# Editing an antibody Fv against bacterial acylphosphatase

Target, bacterial acylphosphatase: MNEHNIHRLHVHVEGMVQGVGFRYFVLRSAQKLGLTGWVRNRYDGRVEVMAEGTLTSLNRLLQELRRGPQSSEVWNVDYQFEDARGDFERFSVLSTG

Starting Fv, with each chain numbered sequentially: VH: QVQLQESGPGLVKPSETLSLTCTVSGFSLKFYDAHWVRQAPGKGLEWLGVIDSNGTTLYNTPFTSRLTISVDTSKNQFSLKLSSVTAADTAVYYCARGEFGYLDHWGQGTLVTVSS VL: EIVLTQSPDFQSVTPKEKVTITCRASQSVGSFLHWYQQKPDQSPKLLIKHASTLESGIPSRFSGSGSGTDFTLTINSLEAEDAATYYCQQWIGGPMTFGQGTKLEIK

Co-folded model of the target and the binder:
Amino acid sequence: MNEHNIHRLHVHVEGMVQGVGFRYFVLRSAQKLGLTGWVRNRYDGRVEVMAEGTLTSLNRLLQELRRGPQSSEVWNVDYQFEDARGDFERFSVLSTG
Amino acid sequence: QVQLQESGPGLVKPSETLSLTCTVSGFSLKFYDAHWVRQAPGKGLEWLGVIDSNGTTLYNTPFTSRLTISVDTSKNQFSLKLSSVTAADTAVYYCARGEFGYLDHWGQGTLVTVSS
Amino acid sequence: EIVLTQSPDFQSVTPKEKVTITCRASQSVGSFLHWYQQKPDQSPKLLIKHASTLESGIPSRFSGSGSGTDFTLTINSLEAEDAATYYCQQWIGGPMTFGQGTKLEIK
């Protein structure tokens, strides 16, 4: 992977997004896009995503997050792009925090 | 020395497909994003889309049903196909290289006129 | 989609004067805002990347500042060859977008 083209995306998704397969939807999307990082539920009802990859793949992930899986309802997607650190070897589902 | 050069027909009939190729030198498409941007006469810049070094594409919303961007890294070329063109697609078409969210090298541009 | 709005659309300027062009984003882009110069009948040329970093080979009379939603391109002592259209650009919130452009002409 070309380190010059890698960025980090940190996202919080608000809505009816827990208990609807959202984390699995994110995992599948990230794997298809070649992204590394993680997804988890938050105790406040949000879904949190951390992803690293190319700007193109990260912007594609944002499109998927705004849509969500069929049984979800996404109200808001808060996000921030950052410089990548290269900290992740794969994309994982983490425990609720 | 980084160079990008657009090529293709300058005149396209309405309803047909606009097809352009960008030939690059001085860098490898394996490591850079490849973009298409256009500019209608007297107007501003309009981003069409990108294909990145992994082959992932992202197209600007108005063009998602008509636009295809592809790459051939062995030929140092990437291409644009825009189907079902109208007069509104008349523009100068630029190819450009990206890396960190900006476009650091641009082709000279090629005017494509859509006319009967 | 993040909309970039430049001001002014057009400015007639005198050589040696200081020129300021602004770009306002419809939502925060952090420092990920870039500036281009396009002279008549030429392709755009990258001037400033990441709000304030001058691209190699660009004269030091050009500078950029800002973060979040409000950005400024400054030409500190305008030269005749600076007559051009200037664009700001971002790509961190969906499709890549450009400002509508600011045309500078020499009086």

All structures and binding outcomes here were computational predictions, and none was measured.

Design 1. Heavy-chain D52->L + L58->Y + F100->L changed three contact residues. D52 had hydrogen-bonded to target T54 and rested against T56, while L58 had touched target R60 and F100 target H4. Computed binding went down relative to the starting Fv, which remained the current lead. No reliable bound structure emerged. Leucine cannot make the aspartate's hydrogen bond, but any of the edits could have been responsible.

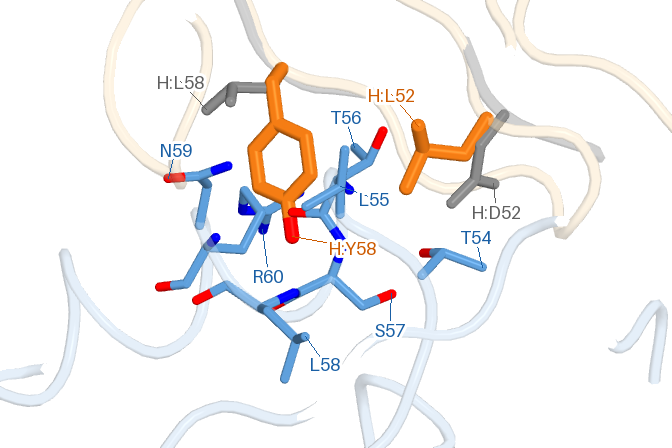
Heavy-chain D52->L + L58->Y overlaid on the earlier pose near target T54, T56 and R60, with old side chains gray, new ones orange and target residues blue. Only one of the repeated predictions is pictured each time, with dashes for its possible hydrogen bonds; the description keeps to bonds found in a majority of the models.

Design 2. Heavy-chain T56->I put a hydrophobic side chain at a CDR-H2 position that had leaned on target T56. Computed binding held about level, and the edit was not kept. The isoleucine met target L33 instead, and light-chain G93 gained a backbone hydrogen bond to target R66. The contacts gained and lost may have roughly balanced.

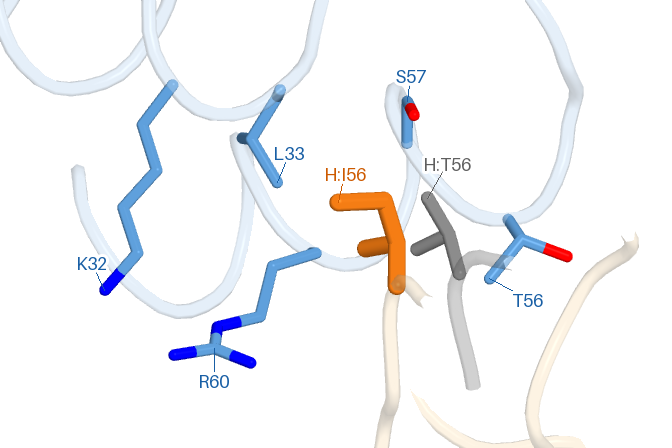
Heavy-chain T56->I near target L33, T56 and R60.

Design 3. Heavy-chain G101->V + light-chain Q27->W + light-chain G93->L enlarged three residues. G101 had grazed target L55, Q27 had hydrogen-bonded to target Y79, and G93 had brushed target N59 and Y79. Computed binding fell, and the Fv could not be placed with confidence. Losing the glutamine's bond or a glycine's backbone freedom might explain this, but the edits were not separated.

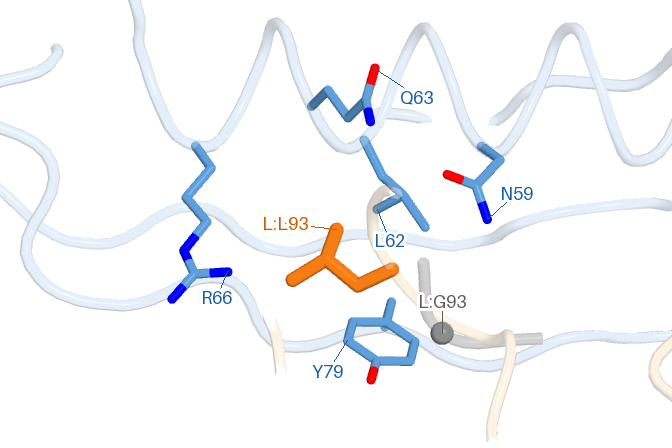
Light-chain G93->L beside target N59, L62, R66 and Y79.

Design 4. Heavy-chain L58->N + heavy-chain E99->D + light-chain I92->V came together. L58 had lain against target R60, E99 had lightly touched target H4 and N5, and I92 had contacted target F81. The combination sent computed binding down and left the new contacts uncertain. The smaller side chains may have reached their partners less well.

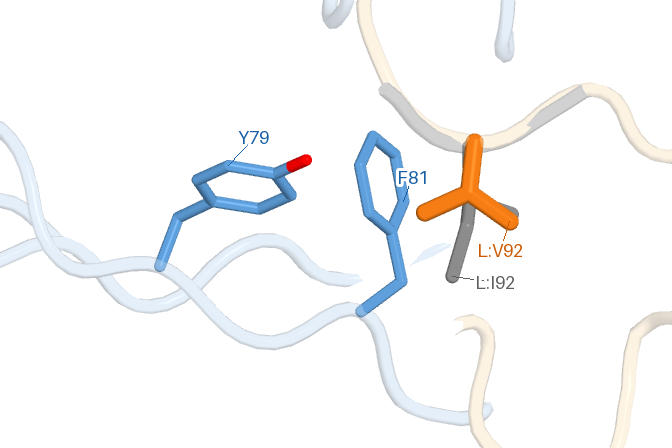
Light-chain I92->V overlaid on the earlier pose near target Y79 and F81.

Design 5. The edits were heavy-chain T57->D + light-chain I92->F + light-chain G93->R. The backbone of T57 had hydrogen-bonded to target R60, I92 had sat against target F81, and G93 had skimmed target N59 and Y79. Computed binding dropped, with no dependable model of the complex. Two bulky neighbors might have crowded CDR-L3, though the new aspartate could also have mattered.

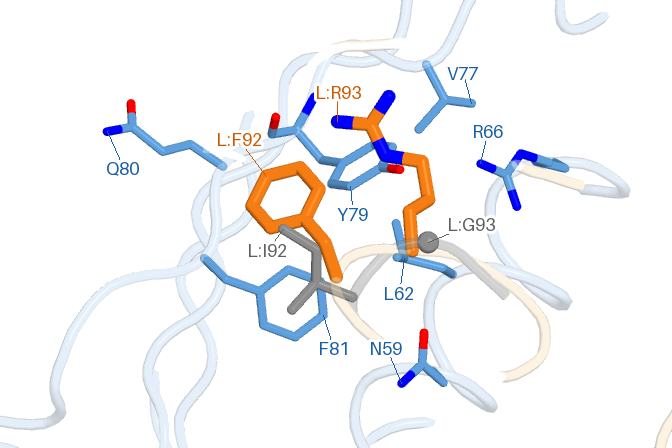
Light-chain I92->F + G93->R overlaid on the earlier pose near target N59, R66, Y79 and F81.

Design 6. Light-chain I92->T alone altered the residue touching target F81. Down went computed binding, and the bound arrangement was unclear. Threonine is branched like isoleucine but shorter and polar, so it probably suited the aromatic patch of target Y79 and F81 less well.

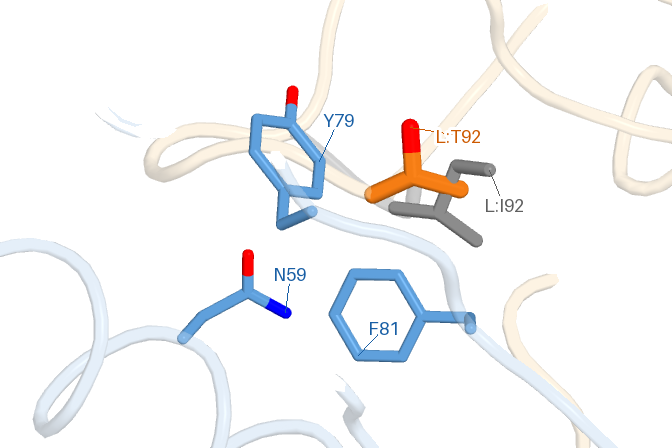
Light-chain I92->T beside target N59, Y79 and F81.

Design 7. Heavy-chain F100->A removed the CDR-H3 ring that had rested on target H4. Computed binding declined. The prediction gave no trustworthy contacts, but a methyl group presumably could not replace the broad surface that phenylalanine offered the histidine.

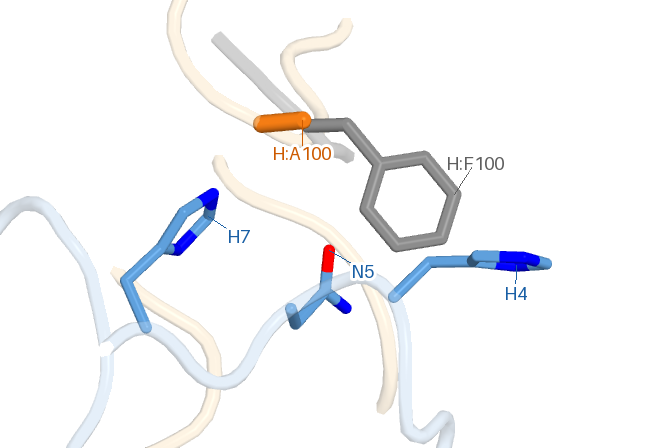
Heavy-chain F100->A near target H4, N5 and H7.

Design 8. Light-chain F32->M replaced a CDR-L1 ring that had only grazed target F81. There was little change in computed binding, and the edit was not carried forward. Methionine made an equally faint contact with target H7, suggesting that one marginal interaction had replaced another.

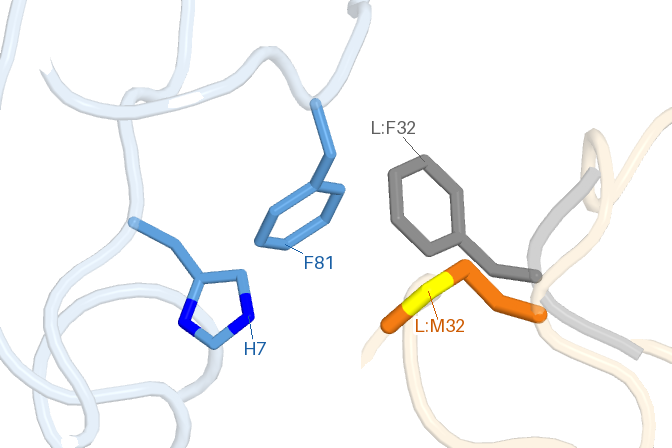
Light-chain F32->M near target H7 and F81.

Design 9. Heavy-chain V50->H changed a CDR-H2 residue nestled against target T56. This lowered computed binding, and no convincing placement was found. The larger, polar histidine may have fitted poorly where the compact valine had met the target helix.

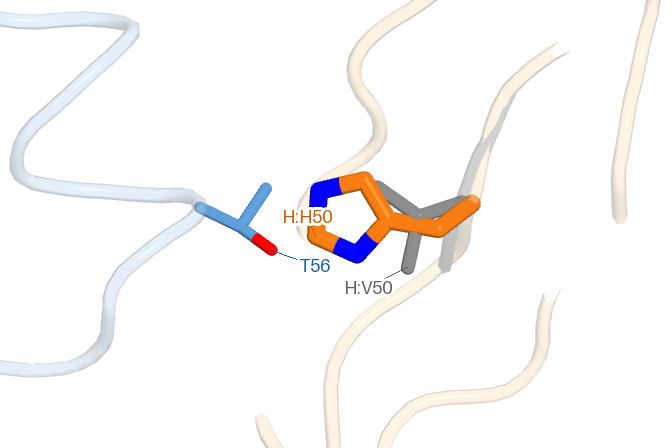
Heavy-chain V50->H overlaid on the earlier pose beside target T56.

Design 10. Heavy-chain E99->Q neutralized a CDR-H3 residue in light contact with target H4 and N5. Computed binding went down, and the glutamine's contacts could not be established. Because the two side chains are similar in size, the glutamate's charge or hydrogen-bonding pattern probably mattered more than its sparse contacts implied.

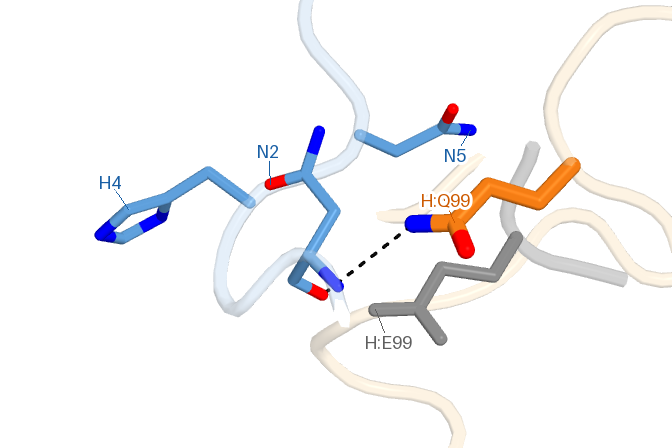
Heavy-chain E99->Q near target N2, H4 and N5.

Design 11. Heavy-chain Y32->K exchanged a CDR-H1 ring that had just reached target N5 for a flexible, positively charged side chain. The result was lower computed binding and an uncertain complex. So faint an original contact did not explain the decline.

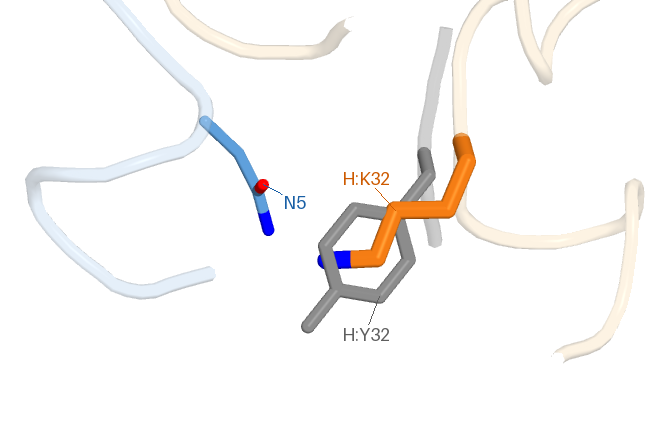
Heavy-chain Y32->K beside target N5.

Design 12. Heavy-chain T56->Q lengthened the residue lying against target T56. Computed binding was essentially unchanged, so the starting Fv was still the current lead. Glutamine kept that contact, while heavy-chain V50 lost its own with the same target residue. Together with design 2, this suggested a position tolerant of both polar and hydrophobic side chains.

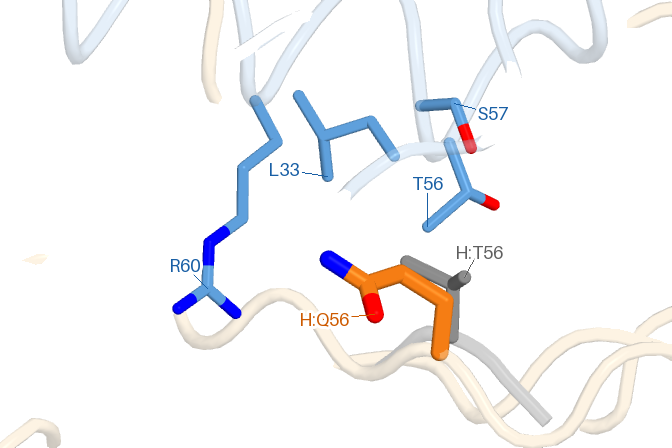
Heavy-chain T56->Q near target L33, T56, S57 and R60.

Design 13. Heavy-chain F100->T put a small polar residue in place of the ring contacting target H4. Computed binding moved down, with no reliable view of the new interface. Like alanine, threonine probably offered too little surface to stand in for phenylalanine.

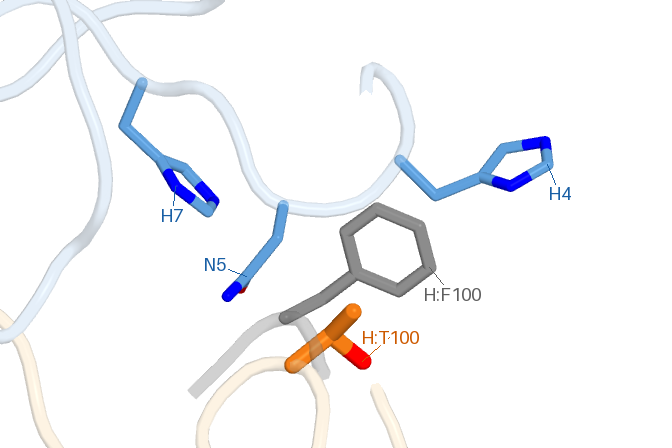
Heavy-chain F100->T near target H4, N5 and H7.

Design 14. Heavy-chain F31->Y + heavy-chain G98->D + light-chain G93->L spanned three loops. F31 had lain against target N2 and hydrogen-bonded to it through its backbone, G98 had made no consistent contact, and G93 had brushed target N59 and Y79. Computed binding went up sharply, and this design became the current lead.

Light-chain L93 settled against target L62 and R66. Heavy-chain Y31 still touched target N2 but lacked the backbone bond, and heavy-chain D98 grazed target L55. Elsewhere, heavy-chain Y32 met target H4, and heavy-chain D33 hydrogen-bonded to the backbone and side chain of target T56. Light-chain W91 and I92 lost their packing against target T56 and F81, respectively. The new leucine plausibly covered nonpolar surface on the helix that glycine could not reach. However, the same edit had appeared in design 3, so it could not be credited alone.

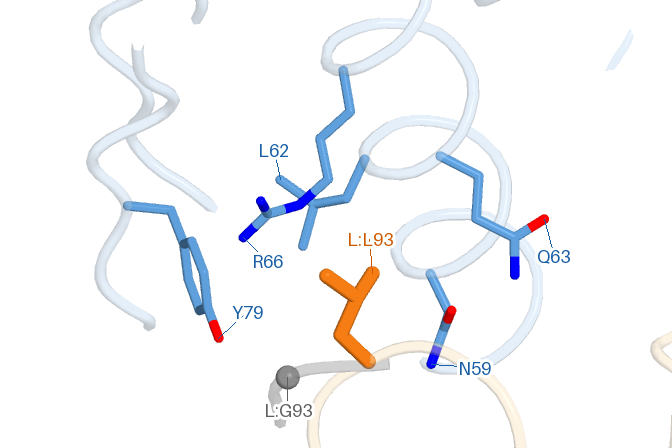
Light-chain G93->L among target N59, L62, R66 and Y79.

Design 15. Heavy-chain F100->P replaced a ring that, in the current lead, lay among target H7, L55 and F81. Computed binding fell steeply, and the Fv had no dependable position on the target. Proline likely gave up that hydrophobic and aromatic packing, and its constrained backbone may also have distorted CDR-H3.

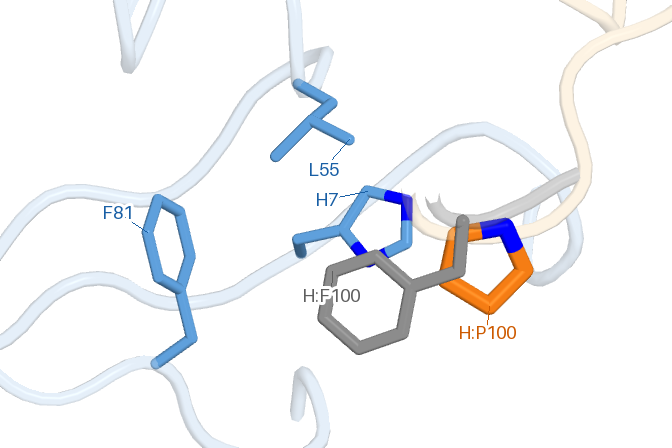
Heavy-chain F100->P among target H7, L55 and F81.

Design 16. Heavy-chain L103->D placed a negative charge at a CDR-H3 position that had made no persistent contact with the target. Computed binding rose, and the edit joined those of design 14 in the current lead. The aspartate had no regular target partner either, so direct contacts did not explain the gain. An indirect effect on loop shape or charge was possible.

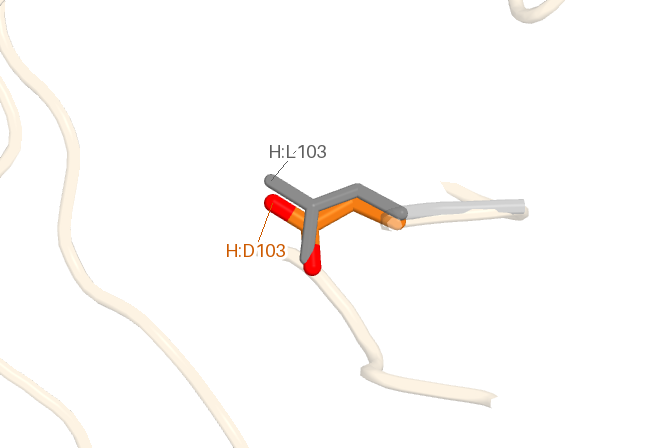
Heavy-chain L103->D, with no target residue close enough to be drawn.

Design 17. Heavy-chain E99->I + heavy-chain F100->M + light-chain L93->G altered both CDR3 loops. E99 had hydrogen-bonded to target H4, F100 had contacted target H7, L55 and F81, and L93 had covered target L62, R66 and Y79. Computed binding went down by a wide margin.

Heavy-chain I99 only skimmed target H7, heavy-chain M100 retained just the H7 contact, and light-chain G93 touched its surroundings faintly. Heavy-chain L58 also came away from target T56, and light-chain I92 lost its backbone hydrogen bond to target N59. Thinning several contact patches at once was the likely cause, though each edit's share was unknown.

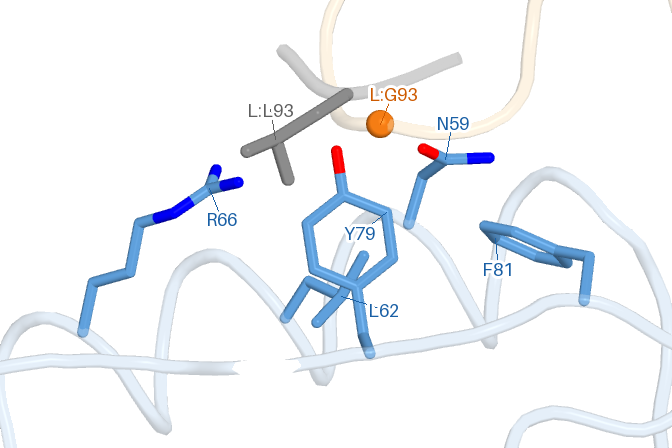
Light-chain L93->G near target N59, L62, R66, Y79 and F81.

Design 18. Light-chain I92->S shrank a residue that had pressed against target Y79 and bonded through its backbone to target N59. A large drop in computed binding followed, leaving the current lead in place. Serine made only glancing contact with target Y79 and F81, and the backbone bond disappeared. Heavy-chain F100 lost its packing against target F81, as did light-chain L93 against target L62. Isoleucine therefore seemed to support neighboring contacts as well as its own, consistent with design 6.

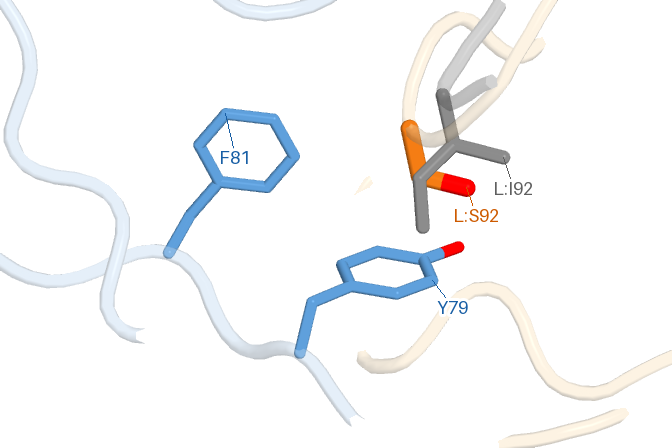
Light-chain I92->S beside target Y79 and F81.

The best design overall was design 16, carrying heavy-chain F31->Y + G98->D + L103->D and light-chain G93->L. Its computed binding was far above that of the starting Fv, and its interface was predicted with moderate confidence.

Final Fv: VH: QVQLQESGPGLVKPSETLSLTCTVSGFSLKYYDAHWVRQAPGKGLEWLGVIDSNGTTLYNTPFTSRLTISVDTSKNQFSLKLSSVTAADTAVYYCARDEFGYDDHWGQGTLVTVSS VL: EIVLTQSPDFQSVTPKEKVTITCRASQSVGSFLHWYQQKPDQSPKLLIKHASTLESGIPSRFSGSGSGTDFTLTINSLEAEDAATYYCQQWILGPMTFGQGTKLEIK

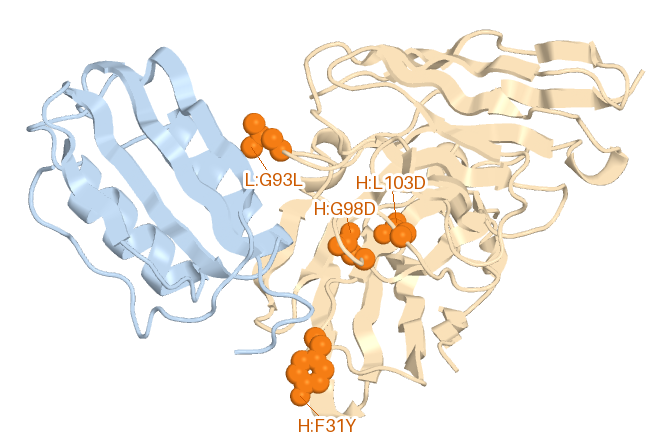
The final complex, with the target pale blue, the binder pale orange and side chains that differ from the start as orange spheres.

The predictions favored substantial hydrophobic side chains against the target surface formed by H7, L55, L62, Y79 and F81. The clearest cases were phenylalanine at heavy-chain 100 and isoleucine at light-chain 92, since every design replacing either had lower computed binding. Leucine at light-chain 93 extended this coverage to target L62 and R66, although it was never tested alone. Nearby, light-chain W91 lay against target L55 and N59, and the backbones of light-chain I92 and G94 hydrogen-bonded to N59.

Around that patch, the models favored polar partners. Heavy-chain D33 and D52 between them bonded to target T54, T56 and S57, beside a compact heavy-chain V50. Heavy-chain Y32 and E99 bonded to target H4, and single edits supported keeping the tyrosine and the acid. Aspartate was also preferred to leucine at heavy-chain 103, away from direct contact, while heavy-chain 56 and light-chain 32 tolerated the replacements tried in the starting Fv. The predictions argued against small residues or proline at heavy-chain 100, small polar residues at light-chain 92, histidine at heavy-chain 50, lysine at heavy-chain 32, and removing the charge at heavy-chain 99.